Nanobody recognition of a DUF5615 domain-containing protein

The target, a DUF5615 domain-containing protein from a Verrucomicrobiota bacterium: MVESAKFFGALNAEEAAQISKRHNVTWVIAYDADRLARNSAPILEHPVSPNAFCYLLDRRPSEVPPFLRLMAQTGRFKLFRALNP

The starting nanobody binder, numbered sequentially along its chain: QVQLVESGGGLVQAGGSLRLSCAVSGRTSSDNLMGWFRQAPGKEREFVATIIGGDRTTLYADSVKGRFTISRDTAKNMVFLQMNSLKIEDTALYYCAVRLKFSEFVLVLESQYDYWGQGTQVTVSS

Predicted structure:
């Protein structure tokens, strides 16, 4: 769980990409950044920044960095393929 | 409080097909993640396929995409993996897994699933 909190709480795309590659992430599912931020803050022992990666994934999914590709968007979920170049 | 029992494994020739079943007992939720992982001898357990229960969205590992199909029968509380065009490299112990508390973002990794079955062996021969 700490690795997921670090990925979604990352403040820059390079940090998130390194976590994705290190763990061979293939798919990312995102749907509720506010809930994620609440659940992650105790694990990280600090609040999640409003500039964190989870907010990009949830609110601006077409603007994700190149290591992710938006594959689908439902009313609840954004689905990303991790490309891990 | 959730138990998963896999079945349908066996010995099959390369190019053949098998259908794995996973019987799920206990509480089922519309928003859970249900999936299949596999482990070949001497290798780490790897992701195969998952289905998002709430909207039936399916995700696959590259190595199986186009050959395997995950599906769910909510009425029977079952999850299936249809495996076609089997290769020797598909030989592994196949596990069914579920994540019940799907409430936020998920990296699709083994550590994100809460309950696991015992596994069913699939052996593909040339």
């Amino acid at each position: 769980m700490v690795e997921s909190a670090k990925f979604f709480g990352a403040l820059n795309a390079e940090e998130a990409a390194q976590i994705s590659k290190r763990h061979n992430v293939t798919w990312v599912i995102a749907y509720d950044a506010d809930r994620l931020a609440r659940n992650s803050a105790p694990i990280l022992e600090h609040p999640v920044s409003p500039n964190a990666f989870c907010y990009l994934l949830d609110r601006r999914p077409s603007e994700v960095p190149p290591f992710l590709r938006l594959m689908a968007q439902t009313g609840r979920f954004k689905l990303f393929r991790a490309l891990n170049p | 409080q959730v138990q998963l029992v896999e079945s349908g494994g066996g010995l099959v020739q390369a190019g053949g097909s098998l259908r794995l079943s996973c019987a799920v007992s206990g509480r089922t939720s519309s928003d859970n993640l249900m999936g299949w992982f596999r482990q070949a001898p001497g290798k780490e357990r790897e992701f195969v396929a998952t289905i998002i229960g709430g909207d039936r969205t399916t995700l696959y590992a590259d190595s199986v995409k186009g050959r395997f199909t995950i599906s769910r029968d909510t009425a029977k509380n079952m999850v299936f993996l249809q495996m076609n065009s089997l290769k020797i490299e598909d030989t592994a112990l196949y596990y069914c897994a579920v994540r019940l508390k799907f409430s936020e973002f998920v990296l699709v990794l083994e550590s994100q699933y809460d309950y696991w079955g015992q596994g069913t062996q699939v052996t593909v021969s040339s």

Every structure here is computed, and every outcome is a prediction drawn from a modelled interface rather than a measurement.

1. The first mutant has histidine in place of Leu107, a residue of the binder's CDR3 loop that nestles among target Ser4, Phe7, Phe8, Val25 and Val28. It ranks worse than the starting design, which remains the incumbent. The mutant cannot be placed reliably on the target, probably because a polar ring suits this largely hydrophobic pocket poorly.

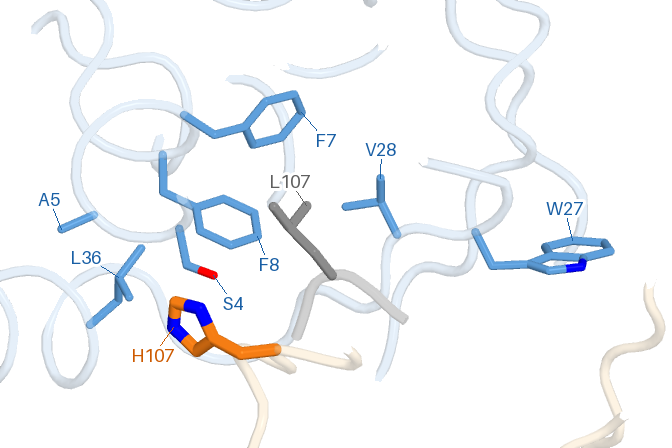
Histidine (orange) in place of binder Leu107 (gray), overlaid on the earlier pose, with target residues including Phe7, Phe8 and Val28 in blue. Dashes in these pictures mark polar contacts in a single prediction; the text goes by what most predictions agree on, which may be fewer bonds.

2. Isoleucine goes in place of Val108 in CDR3, which pairs its backbone with that of target Trp27 and touches Trp27 and Ile29. The edit is predicted to be neutral and is not kept. The same contacts persist, suggesting room for an extra carbon but little use for it.

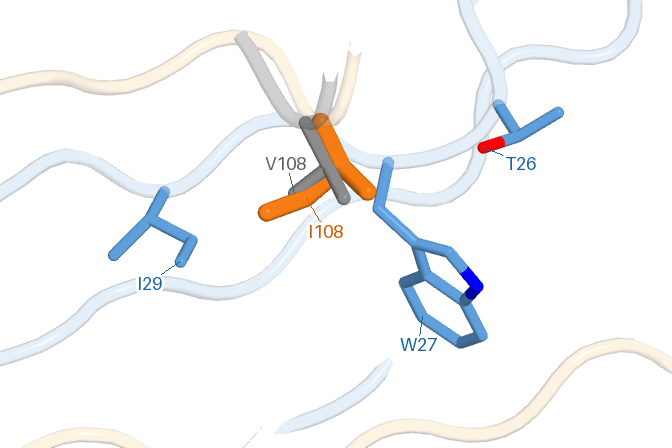
Isoleucine in place of binder Val108, beside target Thr26, Trp27 and Ile29.

3. This mutant carries leucine in place of Glu104, a CDR3 residue that touches and hydrogen-bonds to target Asn39. The modelled interaction gets weaker, and the incumbent stands. No dependable pose emerges; the position may prefer a polar side chain.

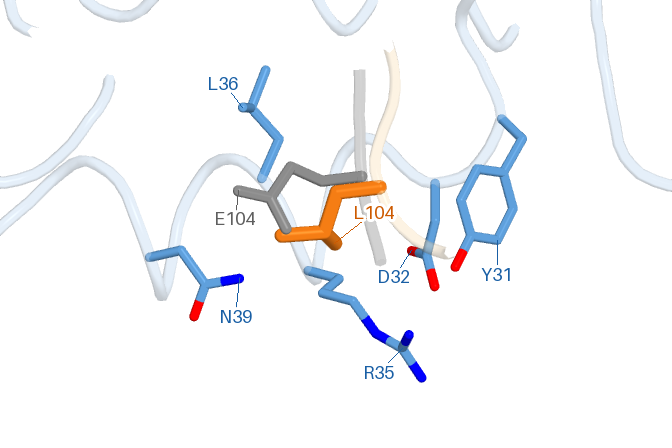
Leucine in place of binder Glu104, overlaid on the earlier pose near target Arg35, Leu36 and Asn39.

4. Valine is tried in place of Phe102, whose ring reaches from CDR3 to target Ile29, Tyr31 and Phe77. The mutant ranks about level with the incumbent, which stays. Valine retains only the Phe77 contact, so the ring's wider reach appears dispensable.

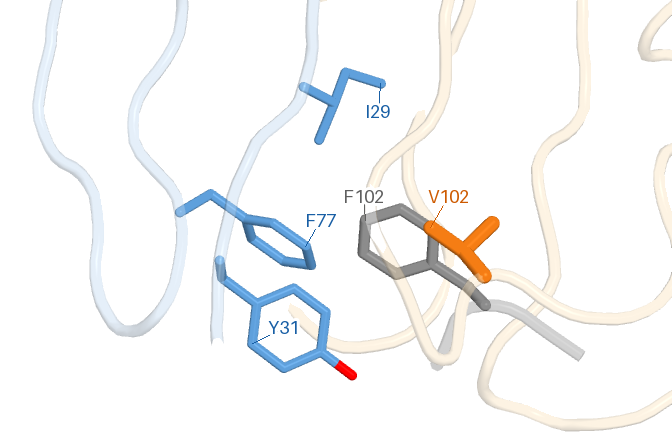
Valine in place of binder Phe102, with target Ile29, Tyr31 and Phe77.

5. In the binder's CDR2, methionine stands in place of Asp55, which rests against target Phe77. The edit is predicted to be harmless but is not carried forward. Methionine also meets Phe77, while binder Ile52 loses touch with that ring. The negative charge seems unimportant here.

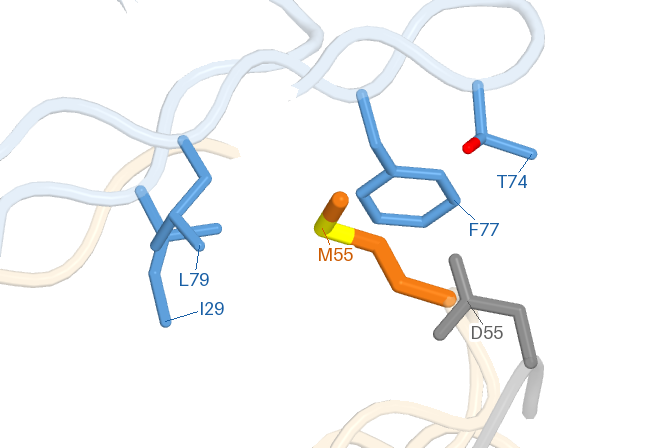
Methionine in place of binder Asp55, near target Thr74, Phe77 and Leu79.

6. Threonine goes in place of Leu59, a CDR2 residue lying across target Trp27, Ile29 and Leu79. This mutant ranks worse and is dropped. Its position on the target is uncertain, but a short, polar, beta-branched side chain plausibly fits this hydrophobic surface less well.

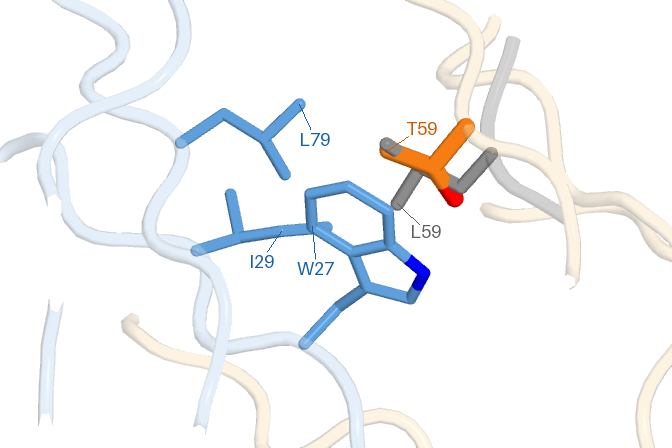
Threonine in place of binder Leu59, with target Trp27, Ile29 and Leu79.

7. The edit is asparagine in place of Leu109, which extends from CDR3 to target His23 and Val25. The modelled interaction is essentially unchanged, so the incumbent stays. Asparagine hydrogen-bonds to the His23 backbone, and binder Val108 gains a backbone hydrogen bond with target Thr26. These bonds may offset the lost packing.

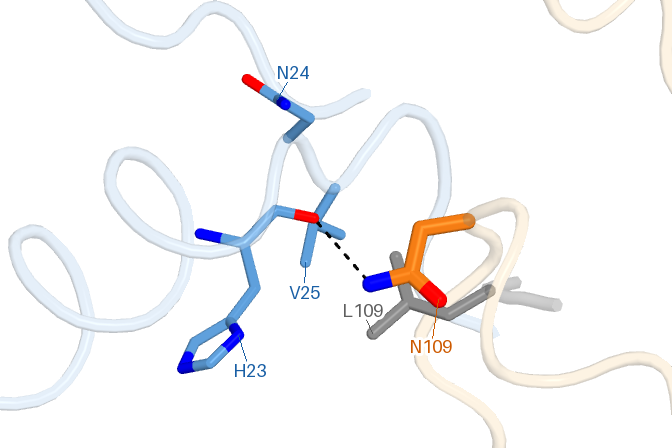
Asparagine in place of binder Leu109, beside target His23, Asn24 and Val25.

8. Glutamate is tried in place of Val108, the binder residue that pairs with the backbone of target Trp27 and leans on Trp27 and Ile29. The edit is predicted to be deleterious and is discarded. The complex has no trustworthy arrangement, perhaps because burying a charge against these nonpolar side chains is costly.

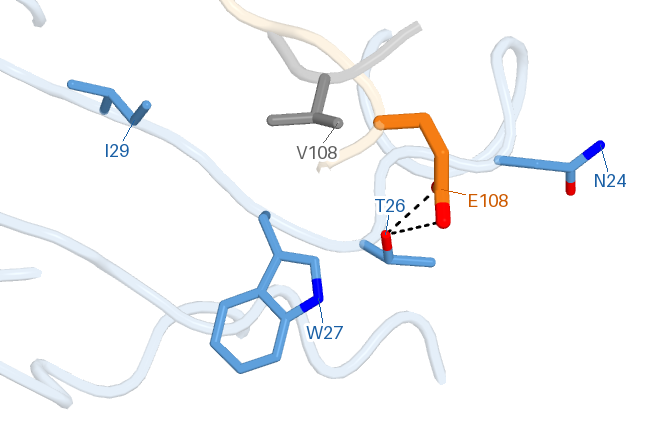
Glutamate in place of binder Val108, near target Thr26, Trp27 and Ile29.

9. This mutant has asparagine in place of Val106, a CDR3 residue that touches target Ile29 and shares a backbone hydrogen bond with it. It ranks worse, and valine stays. The pose is unresolved. Valine favors an extended backbone, and the more polar asparagine may upset both the strand pairing and the packing.

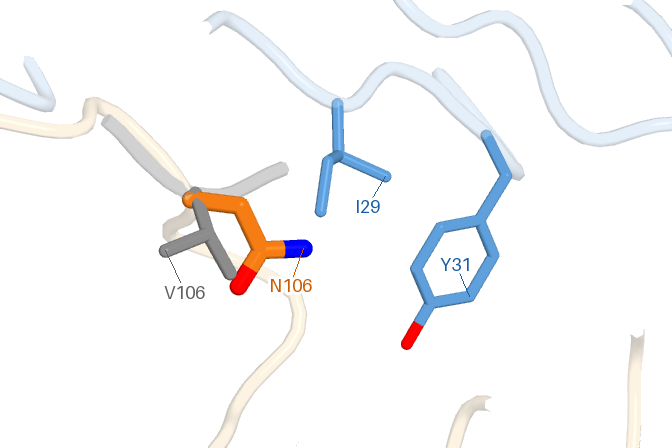
Asparagine in place of binder Val106, with target Ile29 and Tyr31.

10. Methionine goes in place of Leu109, the binder's contact with target His23 and Val25. The modelled interaction gets stronger, and this mutant becomes the incumbent. Methionine keeps both partners, while target Thr26 gains a contact with binder framework Phe47 and a backbone hydrogen bond with binder Val108. That bond also forms with asparagine at 109, so the benefit may come from combining it with flexible nonpolar packing.

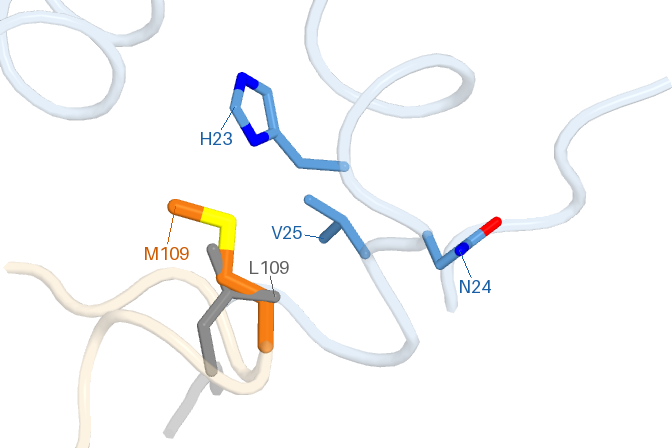
Methionine in place of binder Leu109, beside target His23, Asn24 and Val25.

11. Serine stands in place of Phe102, which in the new incumbent touches target Ile29 and Phe77. The edit is predicted to be harmful and is not kept. Serine finds no lasting partner, and binder Phe47, Asp55 and Leu59 lose contact with target Thr26, Phe77 and Ile29, respectively. Since valine is tolerated, some hydrophobic bulk here probably steadies the wider interface.

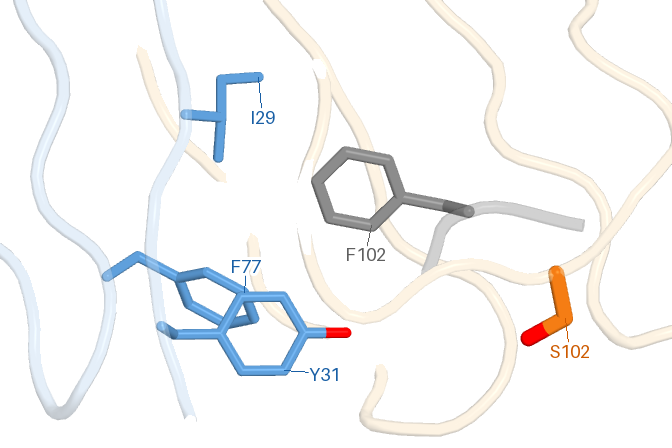
Serine in place of binder Phe102, with target Ile29, Tyr31 and Phe77.

12. The edit is serine in place of Thr57, a CDR2 residue that only grazes target Thr74 and Leu79. The mutant ranks far worse, leaving the incumbent in place. No reliable pose is found, and threonine's slight contacts do not explain so large an effect from one methyl group.

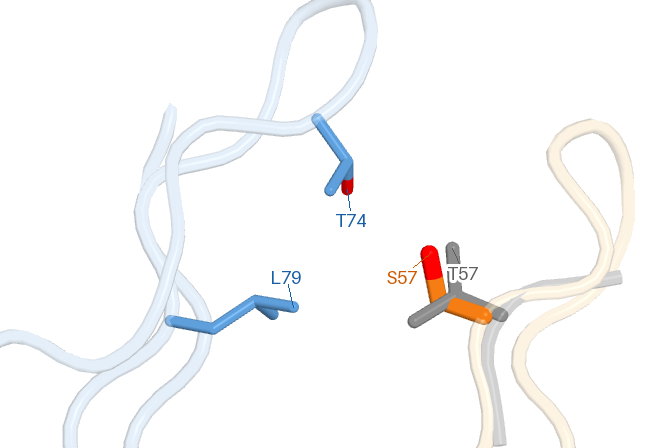
Serine in place of binder Thr57, overlaid on the earlier pose near target Thr74 and Leu79.

13. Glycine is tried in place of Thr57, the same binder residue at the fringe of target Thr74 and Leu79. The modelled interaction gets much weaker, and threonine stays. The placement is again uncertain. Both replacements remove a beta branch, which suggests that threonine helps hold CDR2 in shape.

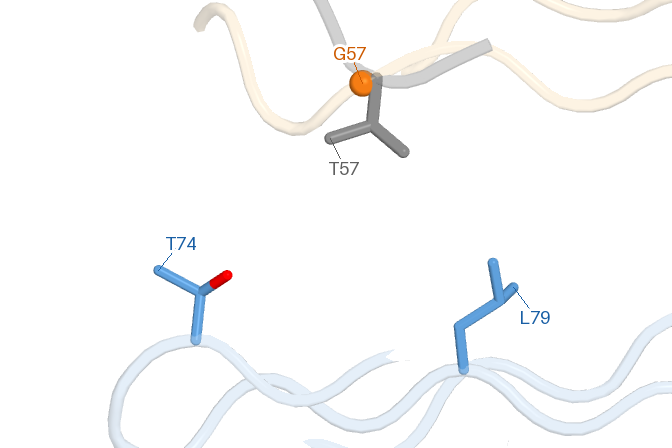
Glycine in place of binder Thr57, with target Thr74 and Leu79.

14. This mutant carries histidine in place of Phe105, a CDR3 residue surrounded by target Phe8, Ala30, Asp32, Ala33, Leu36, Cys54 and Leu57. It ranks far better and becomes the incumbent. Histidine keeps these neighbors except Leu57, adds Tyr31, and hydrogen-bonds to the target backbone at Tyr31, Asp32 and Cys54. Binder Glu104 settles against target Asn39, giving up its contacts with Tyr31 and Asp32, including a backbone bond to Tyr31. Histidine probably fills the pocket while satisfying backbone groups that a phenyl ring cannot.

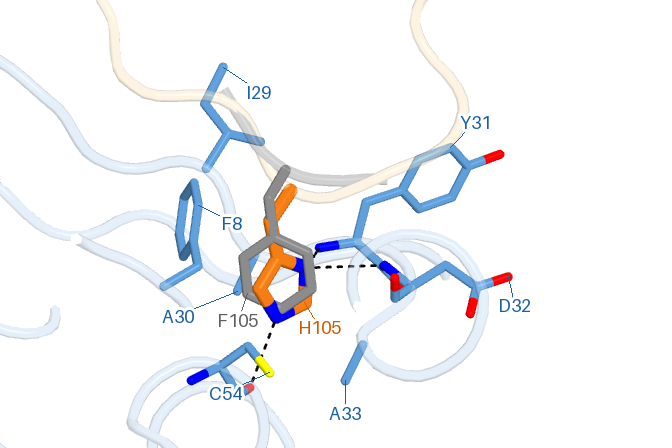
Histidine in place of binder Phe105, among target Phe8, Tyr31, Asp32 and Cys54.

15. Serine goes in place of Glu104, a binder residue now touching target Arg35, Leu36 and Asn39 and hydrogen-bonding to Asn39. The edit is predicted to be beneficial and joins the incumbent. Serine keeps only Arg35 and Leu36. Binder His105 gains backbone pairing with target Tyr31 and contact with Asp58 but loses its bond to Asp32, and binder Leu59 leaves target Leu79. A small polar residue may let the neighboring histidine sit more favorably.

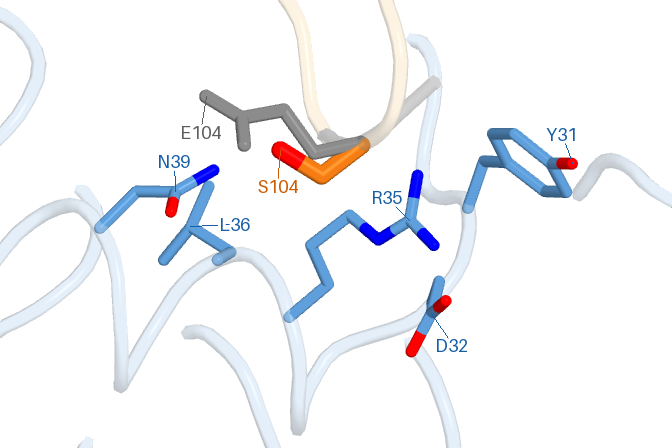
Serine in place of binder Glu104, near target Arg35, Leu36 and Asn39.

16. Leucine stands in place of Phe102, a binder residue whose only target partner is now Phe77. The ranking hardly moves, and the incumbent stays. Leucine keeps that contact, binder Ser103 gains a backbone hydrogen bond to target Arg35, and binder His105 loses touch with target Asp32. As with valine, a nonaromatic hydrophobic side chain seems sufficient.

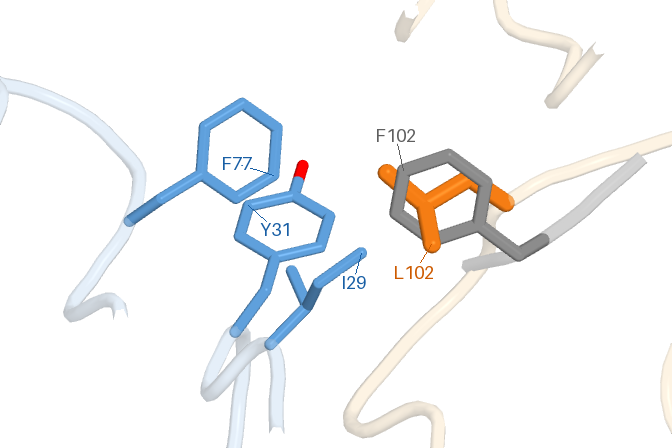
Leucine in place of binder Phe102, with target Ile29, Tyr31 and Phe77.

17. The edit is isoleucine in place of Leu107, the binder residue enclosed by target Ser4, Phe7, Phe8, Val25 and Val28. The modelled interaction gets weaker, so leucine is retained. Isoleucine reaches all but Val28. Binder Thr57, Leu59 and Phe102 gain contacts, but framework Glu44 loses its hydrogen bond to target Asn24, and framework Phe47 and Asp62 no longer rest against target Thr26 and Arg81. Branching nearer the backbone may fit the pocket less well and shift the binder.

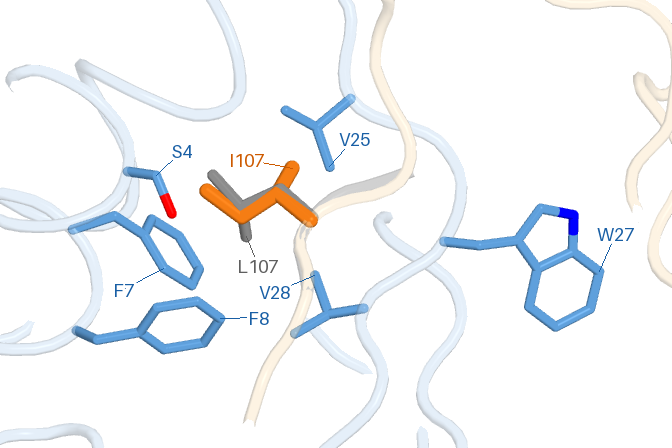
Isoleucine in place of binder Leu107, among target Phe7, Phe8, Val25 and Val28.

18. Valine is tried in place of Ile52, a CDR2 residue touching target Ile29 and Phe77. Predicted to be neutral, the edit is left behind. Valine holds only Phe77, while binder Phe102 picks up target Tyr31, perhaps in compensation.

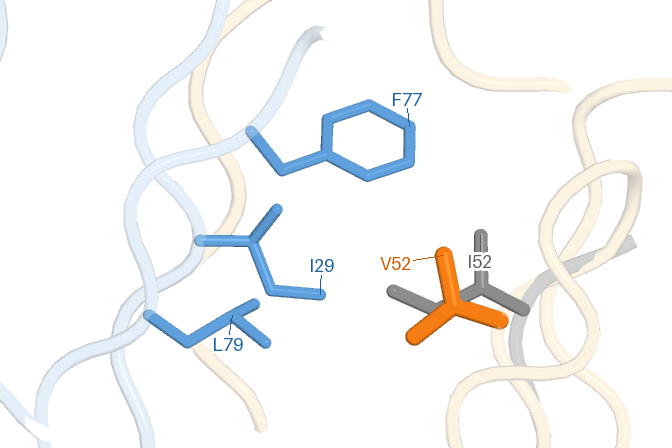
Valine in place of binder Ile52, near target Ile29, Phe77 and Leu79.

19. This mutant has isoleucine in place of Leu59, the binder residue now lying on target Trp27 and Ile29. It ranks far worse and is dropped. Isoleucine keeps both partners and adds Leu79, and binder Phe102 gains target Tyr31, so the contacts do not explain the result. Threonine also ranks worse here, suggesting that beta branching is unwelcome.

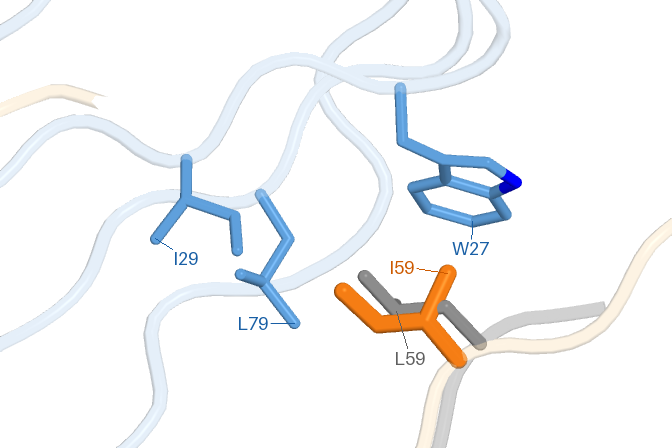
Isoleucine in place of binder Leu59, with target Trp27, Ile29 and Leu79.

The best design overall carries serine in place of Glu104, histidine in place of Phe105 and methionine in place of Leu109. It ranks far better than the starting nanobody, and its interface is predicted with confidence.

Its sequence: QVQLVESGGGLVQAGGSLRLSCAVSGRTSSDNLMGWFRQAPGKEREFVATIIGGDRTTLYADSVKGRFTISRDTAKNMVFLQMNSLKIEDTALYYCAVRLKFSSHVLVMESQYDYWGQGTQVTVSS

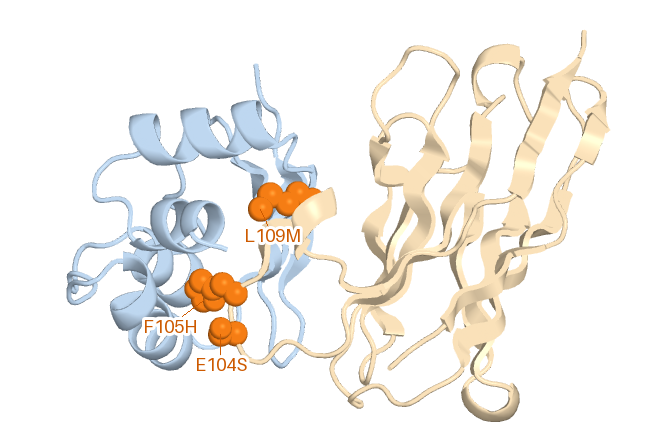
The final complex, with the target in pale blue, the binder in pale orange and the side chains that differ from the start as orange spheres.

The predictions favor a binder whose CDR3 runs along the target's strand from Thr26 to Ile29, pairing backbones through binder Val106 and Val108 and filling the pockets alongside. At binder position 105 they favor histidine, a ring that can also hydrogen-bond to the target backbone. At 107 they favor leucine, which reaches target Val28 in the pocket lined by Phe7 and Phe8. The flanks do best with a small polar serine at 104 and a flexible methionine at 109.

Over the target's hydrophobic surface of Trp27, Ile29 and Phe77, the predictions favor keeping binder Leu59, along with nearby Thr57 despite its slight contact. There is more latitude at binder positions 52, 55 and 102, provided 102 stays hydrophobic. The binder's framework adds contacts that no edit tests: Phe47 and Tyr60 with target Trp27, and a salt bridge from Asp62 to target Arg81.

In the binder, the predictions disfavor polar or charged side chains at 106 through 108, leucine at 104, a trimmed side chain at 57, and beta branching at 59 or 107, where even an isomer of leucine weakens the modelled interaction.